Designing an antibody Fv against a GIY-YIG domain-containing protein

The target is a GIY-YIG domain-containing protein from Hyphomicrobiales, possibly a single domain of it: MSNLPFRPYTSVSPPTILWHGQSGVRYPFELWPIGTVFRDHPGVYIFCKPAANGNWDAVYIGETKSFQSRLTDGLAQHHQWVSIVHCGASHLCVMHVPGGLTLRERIETDLRRHIKTPCNLQ

The starting Fv, numbered sequentially along each of its heavy and light chains, is: VH: QVQLQESGPGLVKPSETLSLTCTVSGGSLDYSILSWVRQPPGKGLEWIGYILSSGFTDYNPSLKSRLTISVDMSKSQFSLTLSSATAADTAVYYCARMELDEDGRETVYWGQGTLVTVSS VL: DIVMTQSPLSLPVTPGEPASISCRSSQSLLDSDGDNDLAWYLQKPGQSPQLLIYLGSNRASGVPDRFSGSGSGTDFTLKISRVEAEDVGVYYCMQYYDIPYTFGQGTRLEIK

Predicted complex (target, then binder):
């Protein structure tokens, strides 16, 4: 009897959640459970939790050159991890952003200026 | 198989608006940087600006007051307008699309370029 | 604006020999991630630019390993270990550390 090299999946593509920046731009993020294995891609991420009527509350907004490093391998060492868990975050929104740190920081700032994160100590 | 093609008038009169469209085929515009770059005849490259599929833009400050970059996701197009054209705007205009491959490596696709001449 | 200065401006080479192009920025391109926000492009005669190197030293998808980028901060080098006839064209460094993104003036590589 041989082992199968691949198992079929029953998963559906992740939902898209729009987060608004102070600029008026609506950013499309993929919504994933915390614990998802992410690839080594750069981008912007939002820890979030469910809110009323299918909406989401942001808990923490950050950027990284590697989703894999920050949100998979190094998750428990995230500098805000204890606070993120205490605030009830259950999910991560991720948006891939190529082109280097400057663009990621500009997007992160645009989001942080509009989105309230009362639980995120700031 | 991703291809980009610039289109628009090759001749623009001074003080009028320079307008170009880049049509992208063979791939999604999601999560890519959509850029405009120009090259005056016989000279080097000058960055104009970019737009993300979300609509986020950054512009070269030297052009910002006259410049609009926009994206139409339904047509897989992004566009450039530059008002109050002068002879200094004569250049070959390139559109480009930067994205990440499966392994996180950068890949950039370019259009063939289109010459726009600003002249009476 | 960050000024990018290339040398040499003209580089005649014999096929099969190495080539080296220098790029210097007016300020450090080393970002807080520890990466250098510097790219190298090749524009072959009559063609659009193509990306060779990003983040100072990473080869773009499909770029042969005879191309390598090195350096940090303000001083960067593109090396071609063995020049081939298809490598002729103008090489540009570009910084994307800060807006506006800016290119060097170009280095024309020619076969002698």
């Amino acid at each position: 009897m041989s082992n199968l090299p691949f198992r079929p999946y029953t998963s559906v593509s992740p939902p898209t959640i729009l987060w608004h920046g102070q600029s008026g731009v609506r950013y499309p993020f993929e919504l994933w459970p915390i614990g998802t294995v992410f690839r080594d891609h750069p981008g912007v991420y939002i820890f979030c939790k469910p809110a009323a009527n299918g909406n989401w509350d942001a808990v923490y907004i950050g950027e990284t050159k590697s989703f894999q490093s920050r949100l998979t391998d190094g998750l428990a060492q995230h500098h805000q991890w204890v606070s993120i868990v205490h605030c009830g975050a259950s999910h991560l929104c991720v948006m891939h952003v190529p082109g280097g740190l400057t663009l990621r920081e500009r997007i992160e700032t645009d989001l942080r200026r509009h989105i309230k994160t009362p639980c995120n100590l700031q | 198989q991703v291809q980009l093609q610039e289109s628009g008038p090759g001749l623009v009169k001074p003080s009028e608006t320079l307008s170009l469209t880049c049509t992208v085929s063979g791939g999604s515009l999601d999560y890519s940087i959509l850029s405009w770059v120009r090259q005056p005849p016989g000279k080097g490259l000058e960055w104009i600006g970019y737009i993300l599929s979300s609509g986020f833009t950054d512009y070269n400050p030297s052009l910002k007051s006259r410049l609009t970059i926009s994206v139409d996701m339904s047509k897989s197009q992004f566009s450039l307008t530059l008002s109050s054209a002068t002879a200094a705007d004569t250049a070959v205009y390139y559109c480009a699309r930067m994205e990440l491959d499966e392994d996180g490596r950068e890949t950039v696709y370019w259009g063939q370029g289109t010459l726009v001449t600003v002249s009476s | 604006d960050i000024v990018m200065t290339q040398s040499p401006l003209s580089l005649p080479v014999t096929p099969g020999e190495p080539a080296s192009i220098s790029c210097r920025s007016s300020q450090s391109l080393l970002d807080s991630d520890g990466d250098n926000d510097l790219a190298w492009y090749l524009q072959k005669p009559g063609q659009s630019p193509q990306l060779l190197i990003y983040l100072g030293s990473n080869r773009a998808s499909g770029v042969p390993d005879r191309f390598s980028g090195s350096g940090s901060g303000t001083d960067f080098t593109l090396k071609i270990s063995r020049v081939e006839a298809e490598d002729v064209g103008v090489y540009y460094c570009m910084q994307y550390y800060d807006i506006p993104y800016t290119f060097g003036q170009g280095t024309r590589l020619e076969i002698k």

Every structure and binding outcome here is a computed prediction, and nothing has been measured.

Which is predicted to bind more strongly, heavy S54A/D58E or the starting design? The variant appears stronger. Both positions lie in CDR-H2 and keep their partners: heavy A54 rests against target Y27 as the serine did, and heavy E58 retains the packing and salt bridge with target R106. Alanine may suit the aromatic ring better, or the longer glutamate may reach the arginine more comfortably, but neither substitution can be credited alone. This variant becomes the working design.

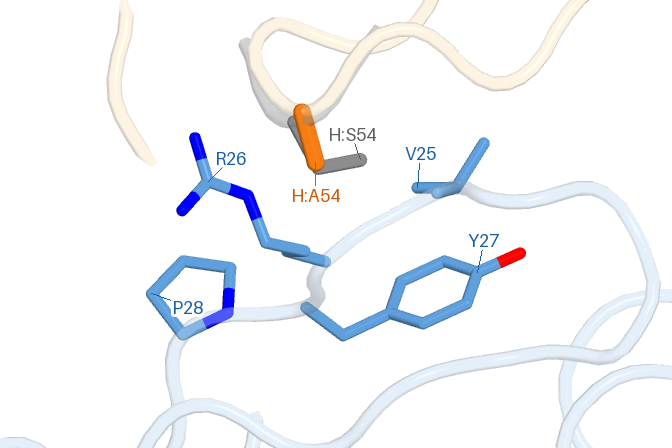
Heavy S54A near target V25, Y27 and P28, with the old side chain gray, the new one orange and target residues blue. Throughout, dashed lines are the polar contacts of just the one model drawn; the text counts only contacts that most of the models share.

Does heavy E58Y/G104E bring stronger predicted binding than the working design? No, modelled binding weakens greatly. Tyrosine removes the charge that pairs with target R106, while glutamate adds bulk and charge where a CDR-H3 glycine only grazes target D40 and H41. Either could be harmful, but the variant cannot be placed reliably on the target, so its new contacts are unknown.

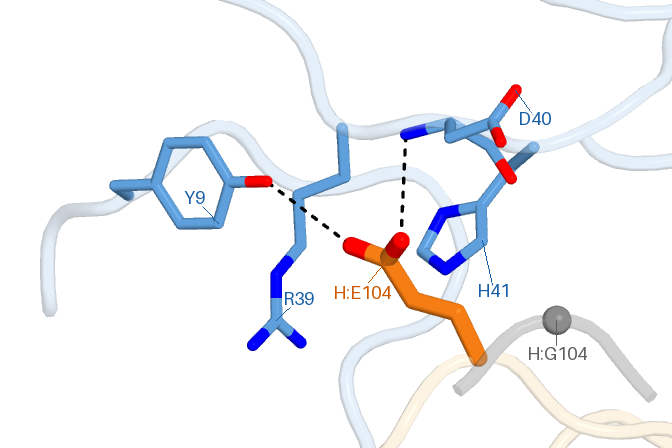
Heavy G104E near target R39, D40 and H41.

Is it true that heavy Y31F/E58W would impair predicted recognition of the target? True, and severely. Heavy Y31 in CDR-H1, which lies against target M95 and H96, loses its hydroxyl, and the acid facing target R106 gives way to a large ring. No dependable bound arrangement emerges. Losing the salt bridge is a plausible cause shared with the previous variant, though neither isolates it.

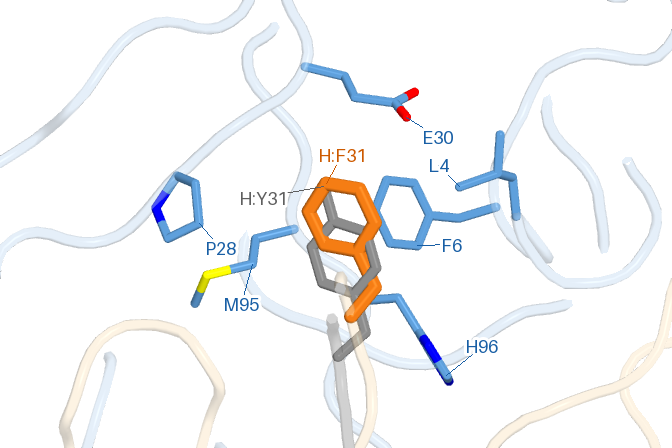
Heavy Y31F near target F6, P28, M95 and H96.

How does heavy D30S with light Y96S rank against the working design in predicted binding? They look equivalent. Heavy position 30 in CDR-H1 has no lasting target contact with either side chain. In CDR-L3, light Y96 leans on target G99, whereas serine makes a backbone hydrogen bond with target T102. One interaction may compensate for the other, and the working design stays as it is.

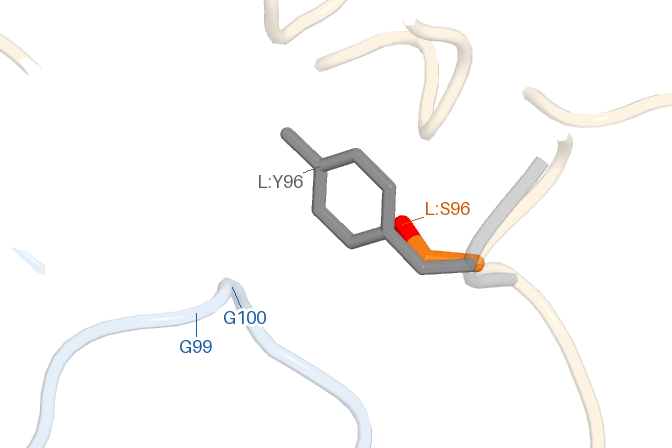
Light Y96S beside target G99 and G100.

Is stronger binding expected from heavy I33K/F56S? No, predicted binding falls sharply. Heavy I33 in CDR-H1 sits against target P98 and L103, and heavy F56 in CDR-H2 spans target V25, Y27, L103 and R106. The variant yields no trustworthy complex to inspect. Putting a charge against nonpolar residues while shrinking a ring to a small polar group probably undermines the hydrophobic packing, although the share of each is unknown.

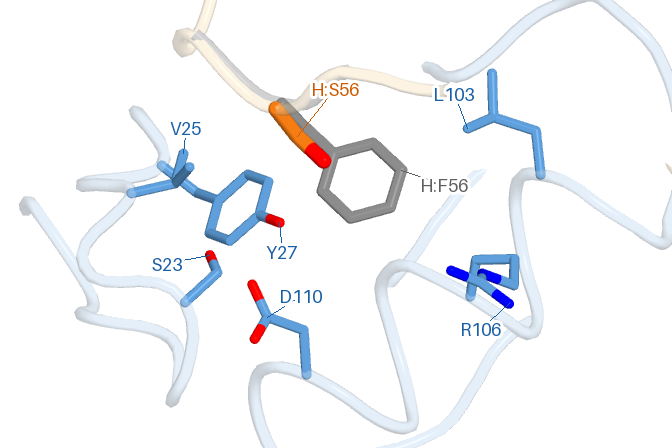
Heavy F56S, laid onto the earlier design's pose, near target V25, Y27, L103 and R106.

Would heavy E58N impair recognition in the model? Yes, predicted recognition suffers. Asparagine still forms a hydrogen bond with target R106, but the glutamate's salt bridge and packing are gone. Because this substitution comes alone, it suggests that a neutral hydrogen bond is a poor replacement for a long acidic side chain here, which also fits the aromatic variants at this position.

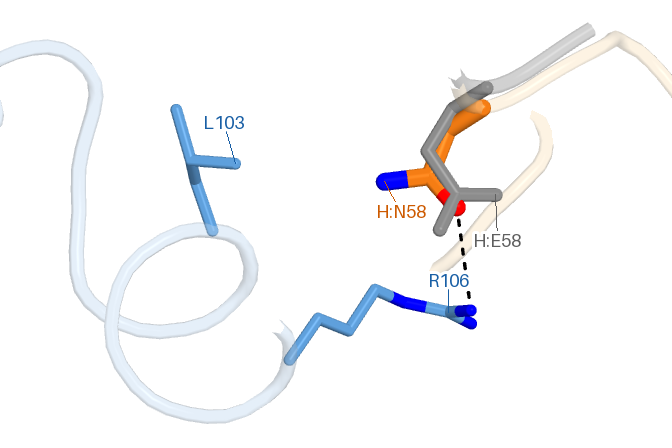
Heavy E58N near target L103 and R106.

Between heavy F56Y with light D35I and the working design, which has the stronger computed binding? Neither; they come out about level. Heavy Y56 keeps the packing with target V25 and L103 but loses that with Y27 and R106. In CDR-L1, light I35 merely brushes target K65, where aspartate formed a salt bridge. The contacts do not explain why these losses cost so little, and neither substitution is kept.

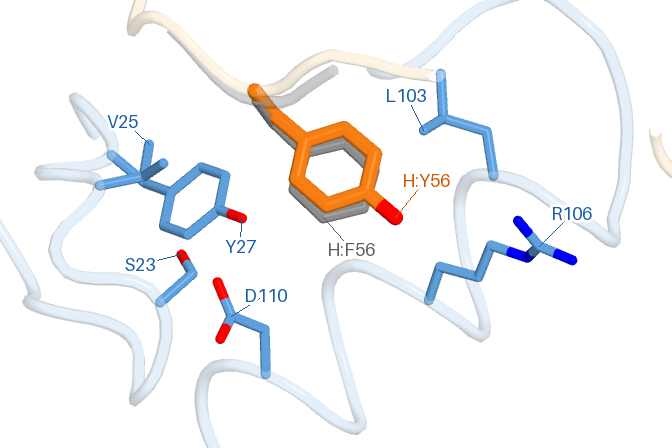
Heavy F56Y near target V25, Y27, L103 and R106.

Does light Y97R strengthen predicted binding? No, it matches the working design and is not carried forward. This CDR-L3 position makes a backbone hydrogen bond with target T102 both before and after. A main-chain interaction can survive a very different side chain, which may be why exchanging a ring for a positive charge matters so little.

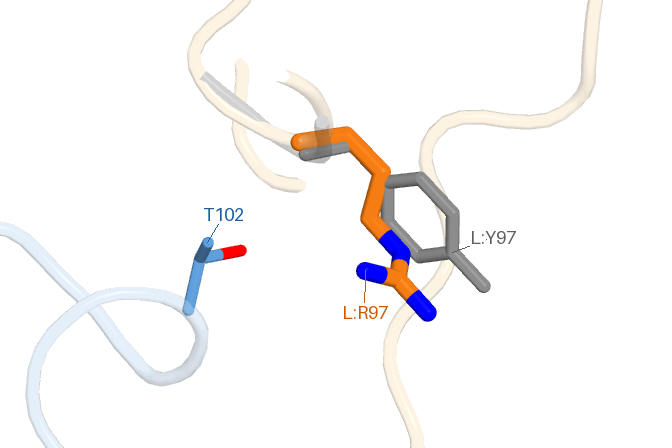
Light Y97R beside target T102.

Is heavy D101P expected to impair recognition of the target? No, predicted recognition holds steady. The CDR-H3 aspartate only skims target H41, and proline has no persistent contact, while neighboring heavy E102 gains a salt bridge with target R39. The loop seems to tolerate the more rigid residue without benefiting overall, so the working design keeps aspartate.

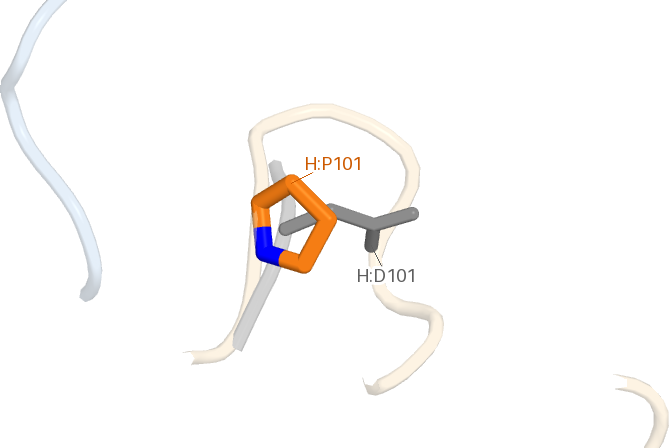
Heavy D101P, with no target residue close enough to be drawn.

Which does the prediction favor, heavy Y50T/F56L or the working design? The working design is modelled to bind more strongly. In CDR-H2, heavy Y50 presses against target L103, a contact that threonine does not maintain. Heavy L56 packs only against target R106, giving up the phenylalanine's contacts with V25, Y27 and L103. Heavy T57 gains a backbone hydrogen bond to target R106, but this apparently cannot offset the thinner packing around L103.

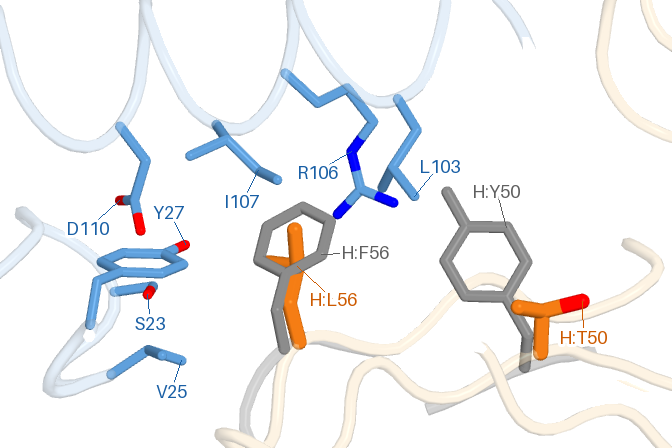
Heavy Y50T/F56L near target V25, Y27, L103 and R106.

Does heavy G55L lead to stronger modelled binding? No, it is predicted to bind far more weakly. The CDR-H2 glycine is marginally in contact with target V25, and leucine makes only glancing contact with V25 and R26. Meanwhile, heavy A54 loses its packing against target Y27. Glycine permits backbone angles that other residues resist, so leucine may distort the loop and displace its neighbor.

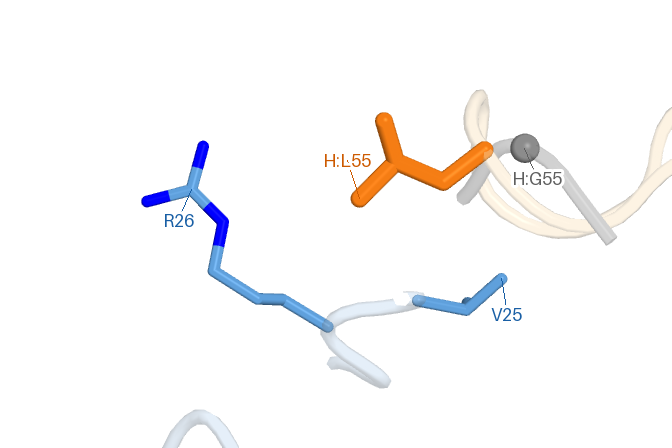
Heavy G55L near target V25 and R26.

Is it true that heavy Y31F/L100W would impair computed recognition? True, predicted recognition declines. Heavy F31 contacts target F6 in place of the tyrosine's partners, M95 and H96. In CDR-H3, heavy W100 keeps the leucine's contacts with target P42 and P98 but trades H41 for H96. The larger ring may compete with heavy position 31 for space, or the missing hydroxyl may matter. Both variants with heavy Y31F fare poorly, but each includes another substitution.

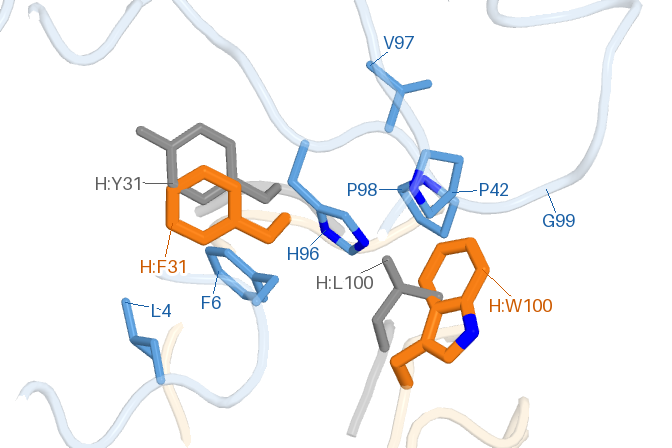
Heavy Y31F/L100W near target F6, P42, H96 and P98.

Set heavy F56L alone against the working design: which is predicted to bind more strongly? The variant appears stronger, and it becomes the working design. Leucine keeps contact with target V25 and R106 while releasing Y27 and L103. Backbone hydrogen bonds appear from heavy T57 to target R106 and from heavy E102 to target H41, so the smaller side chain may let the loops settle better. Heavy Y50T/F56L differs from this variant only at position 50, which points to Y50T as the cause of that earlier loss.

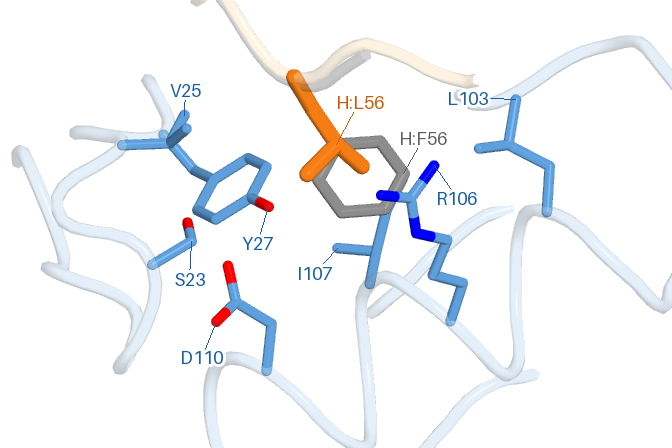
Heavy F56L near target V25, Y27, L103 and R106.

Does light Y97F bring stronger predicted binding than this new working design? No, the two are comparable, and tyrosine stays. The backbone hydrogen bond with target T102 persists without the hydroxyl. Together with the arginine variant, this suggests that light position 97 contributes mainly through its main chain.

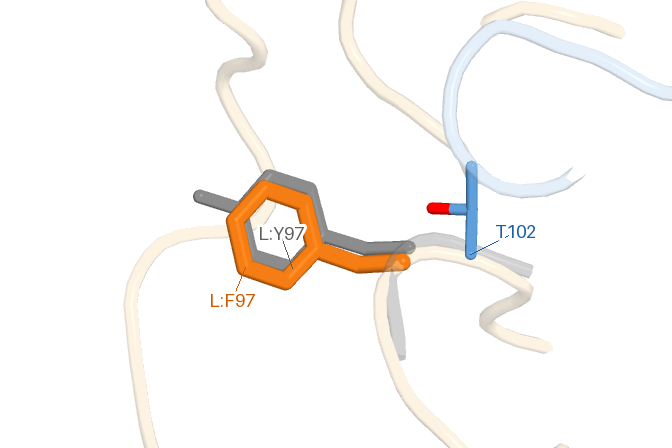
Light Y97F beside target T102.

Would heavy I33V/M98L impair modelled recognition? No, predicted recognition improves, and both substitutions enter the working design. Heavy V33 touches target P98 and L103 just as isoleucine did, and heavy L98 in CDR-H3 takes over the methionine's contact with target P98. The unchanged partners do not explain the gain. More compact hydrophobic side chains may fit the proline better, but their separate effects are unknown.

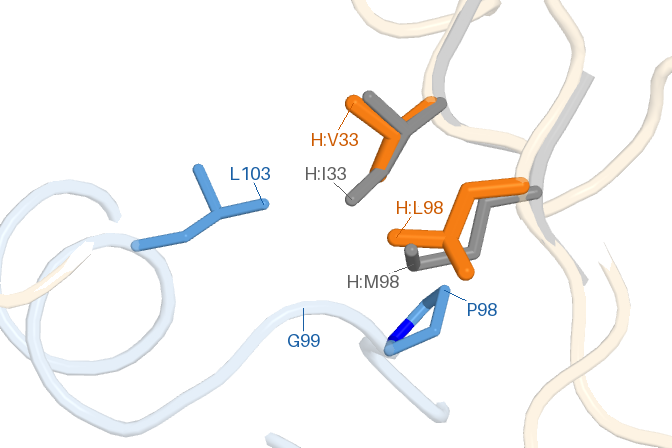
Heavy I33V/M98L near target P98, G99 and L103.

Which is expected to bind more strongly, heavy L56R or the working design? The working design comes out ahead in the prediction. Arginine keeps the leucine's contacts with target V25 and R106, adds packing and a hydrogen bond with Y27, and forms a salt bridge with D110. Heavy D101 also gains a backbone hydrogen bond to target H41, but heavy T57 loses its own to target R106. That loss, or the cost of confining a positive charge near another arginine, may outweigh the additions.

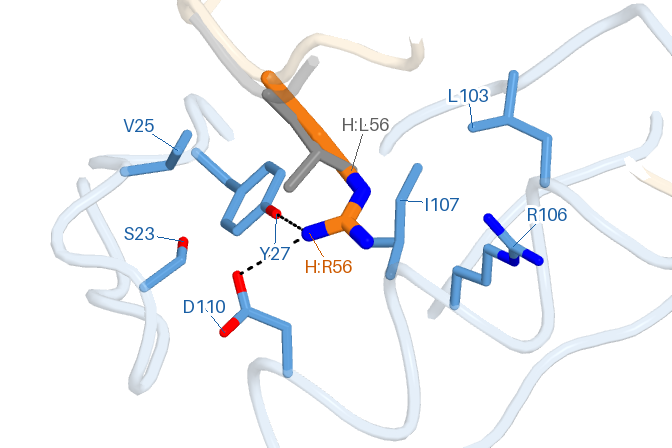
Heavy L56R near target V25, Y27, R106 and D110.

The best design overall carries heavy I33V/S54A/F56L/D58E/M98L with an unchanged light chain. Its interface is modelled with confidence, and it is predicted to bind far more strongly than the starting design: VH: QVQLQESGPGLVKPSETLSLTCTVSGGSLDYSVLSWVRQPPGKGLEWIGYILSAGLTEYNPSLKSRLTISVDMSKSQFSLTLSSATAADTAVYYCARLELDEDGRETVYWGQGTLVTVSS VL: DIVMTQSPLSLPVTPGEPASISCRSSQSLLDSDGDNDLAWYLQKPGQSPQLLIYLGSNRASGVPDRFSGSGSGTDFTLKISRVEAEDVGVYYCMQYYDIPYTFGQGTRLEIK

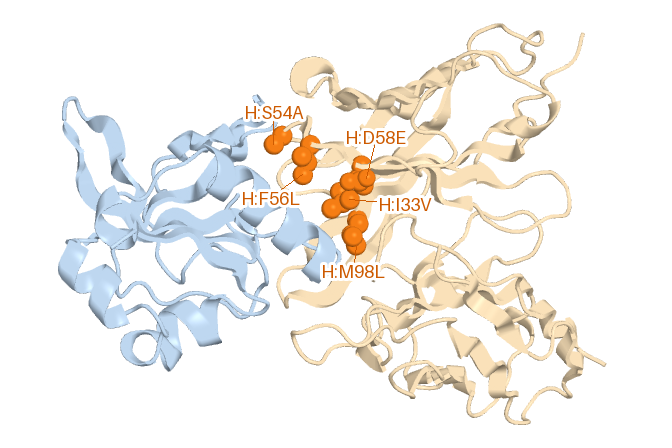
The final complex, with the target pale blue, the binder pale orange and the side chains that differ from the start as orange spheres.

Against this target, the predictions favor closely fitted hydrophobic side chains around target P98 and L103. Heavy V33 and L98 are favored as a pair, heavy Y50 is worth keeping against target L103, and heavy L52 and L100 extend the packing toward target I107 and P42. At target R106, they favor an acid at heavy 58, with leucine at heavy 56 and the accompanying backbone hydrogen bond from heavy T57. Nearby, the best design has a small alanine at heavy 54 against target Y27 and glycine at heavy 55, while heavy Y31 covers target M95 and H96.

The light chain meets target K65 and the stretch from G99 to R104, and it appears more tolerant at the positions tried, especially light 97. The predictions disfavor a neutral residue at heavy 58, bulk at heavy 55, threonine at heavy 50 and arginine at heavy 56, as well as the heavy pairs I33K/F56S and Y31F/L100W. Overall, they reward conservative refinements of fit more than larger side chains or extra contacts.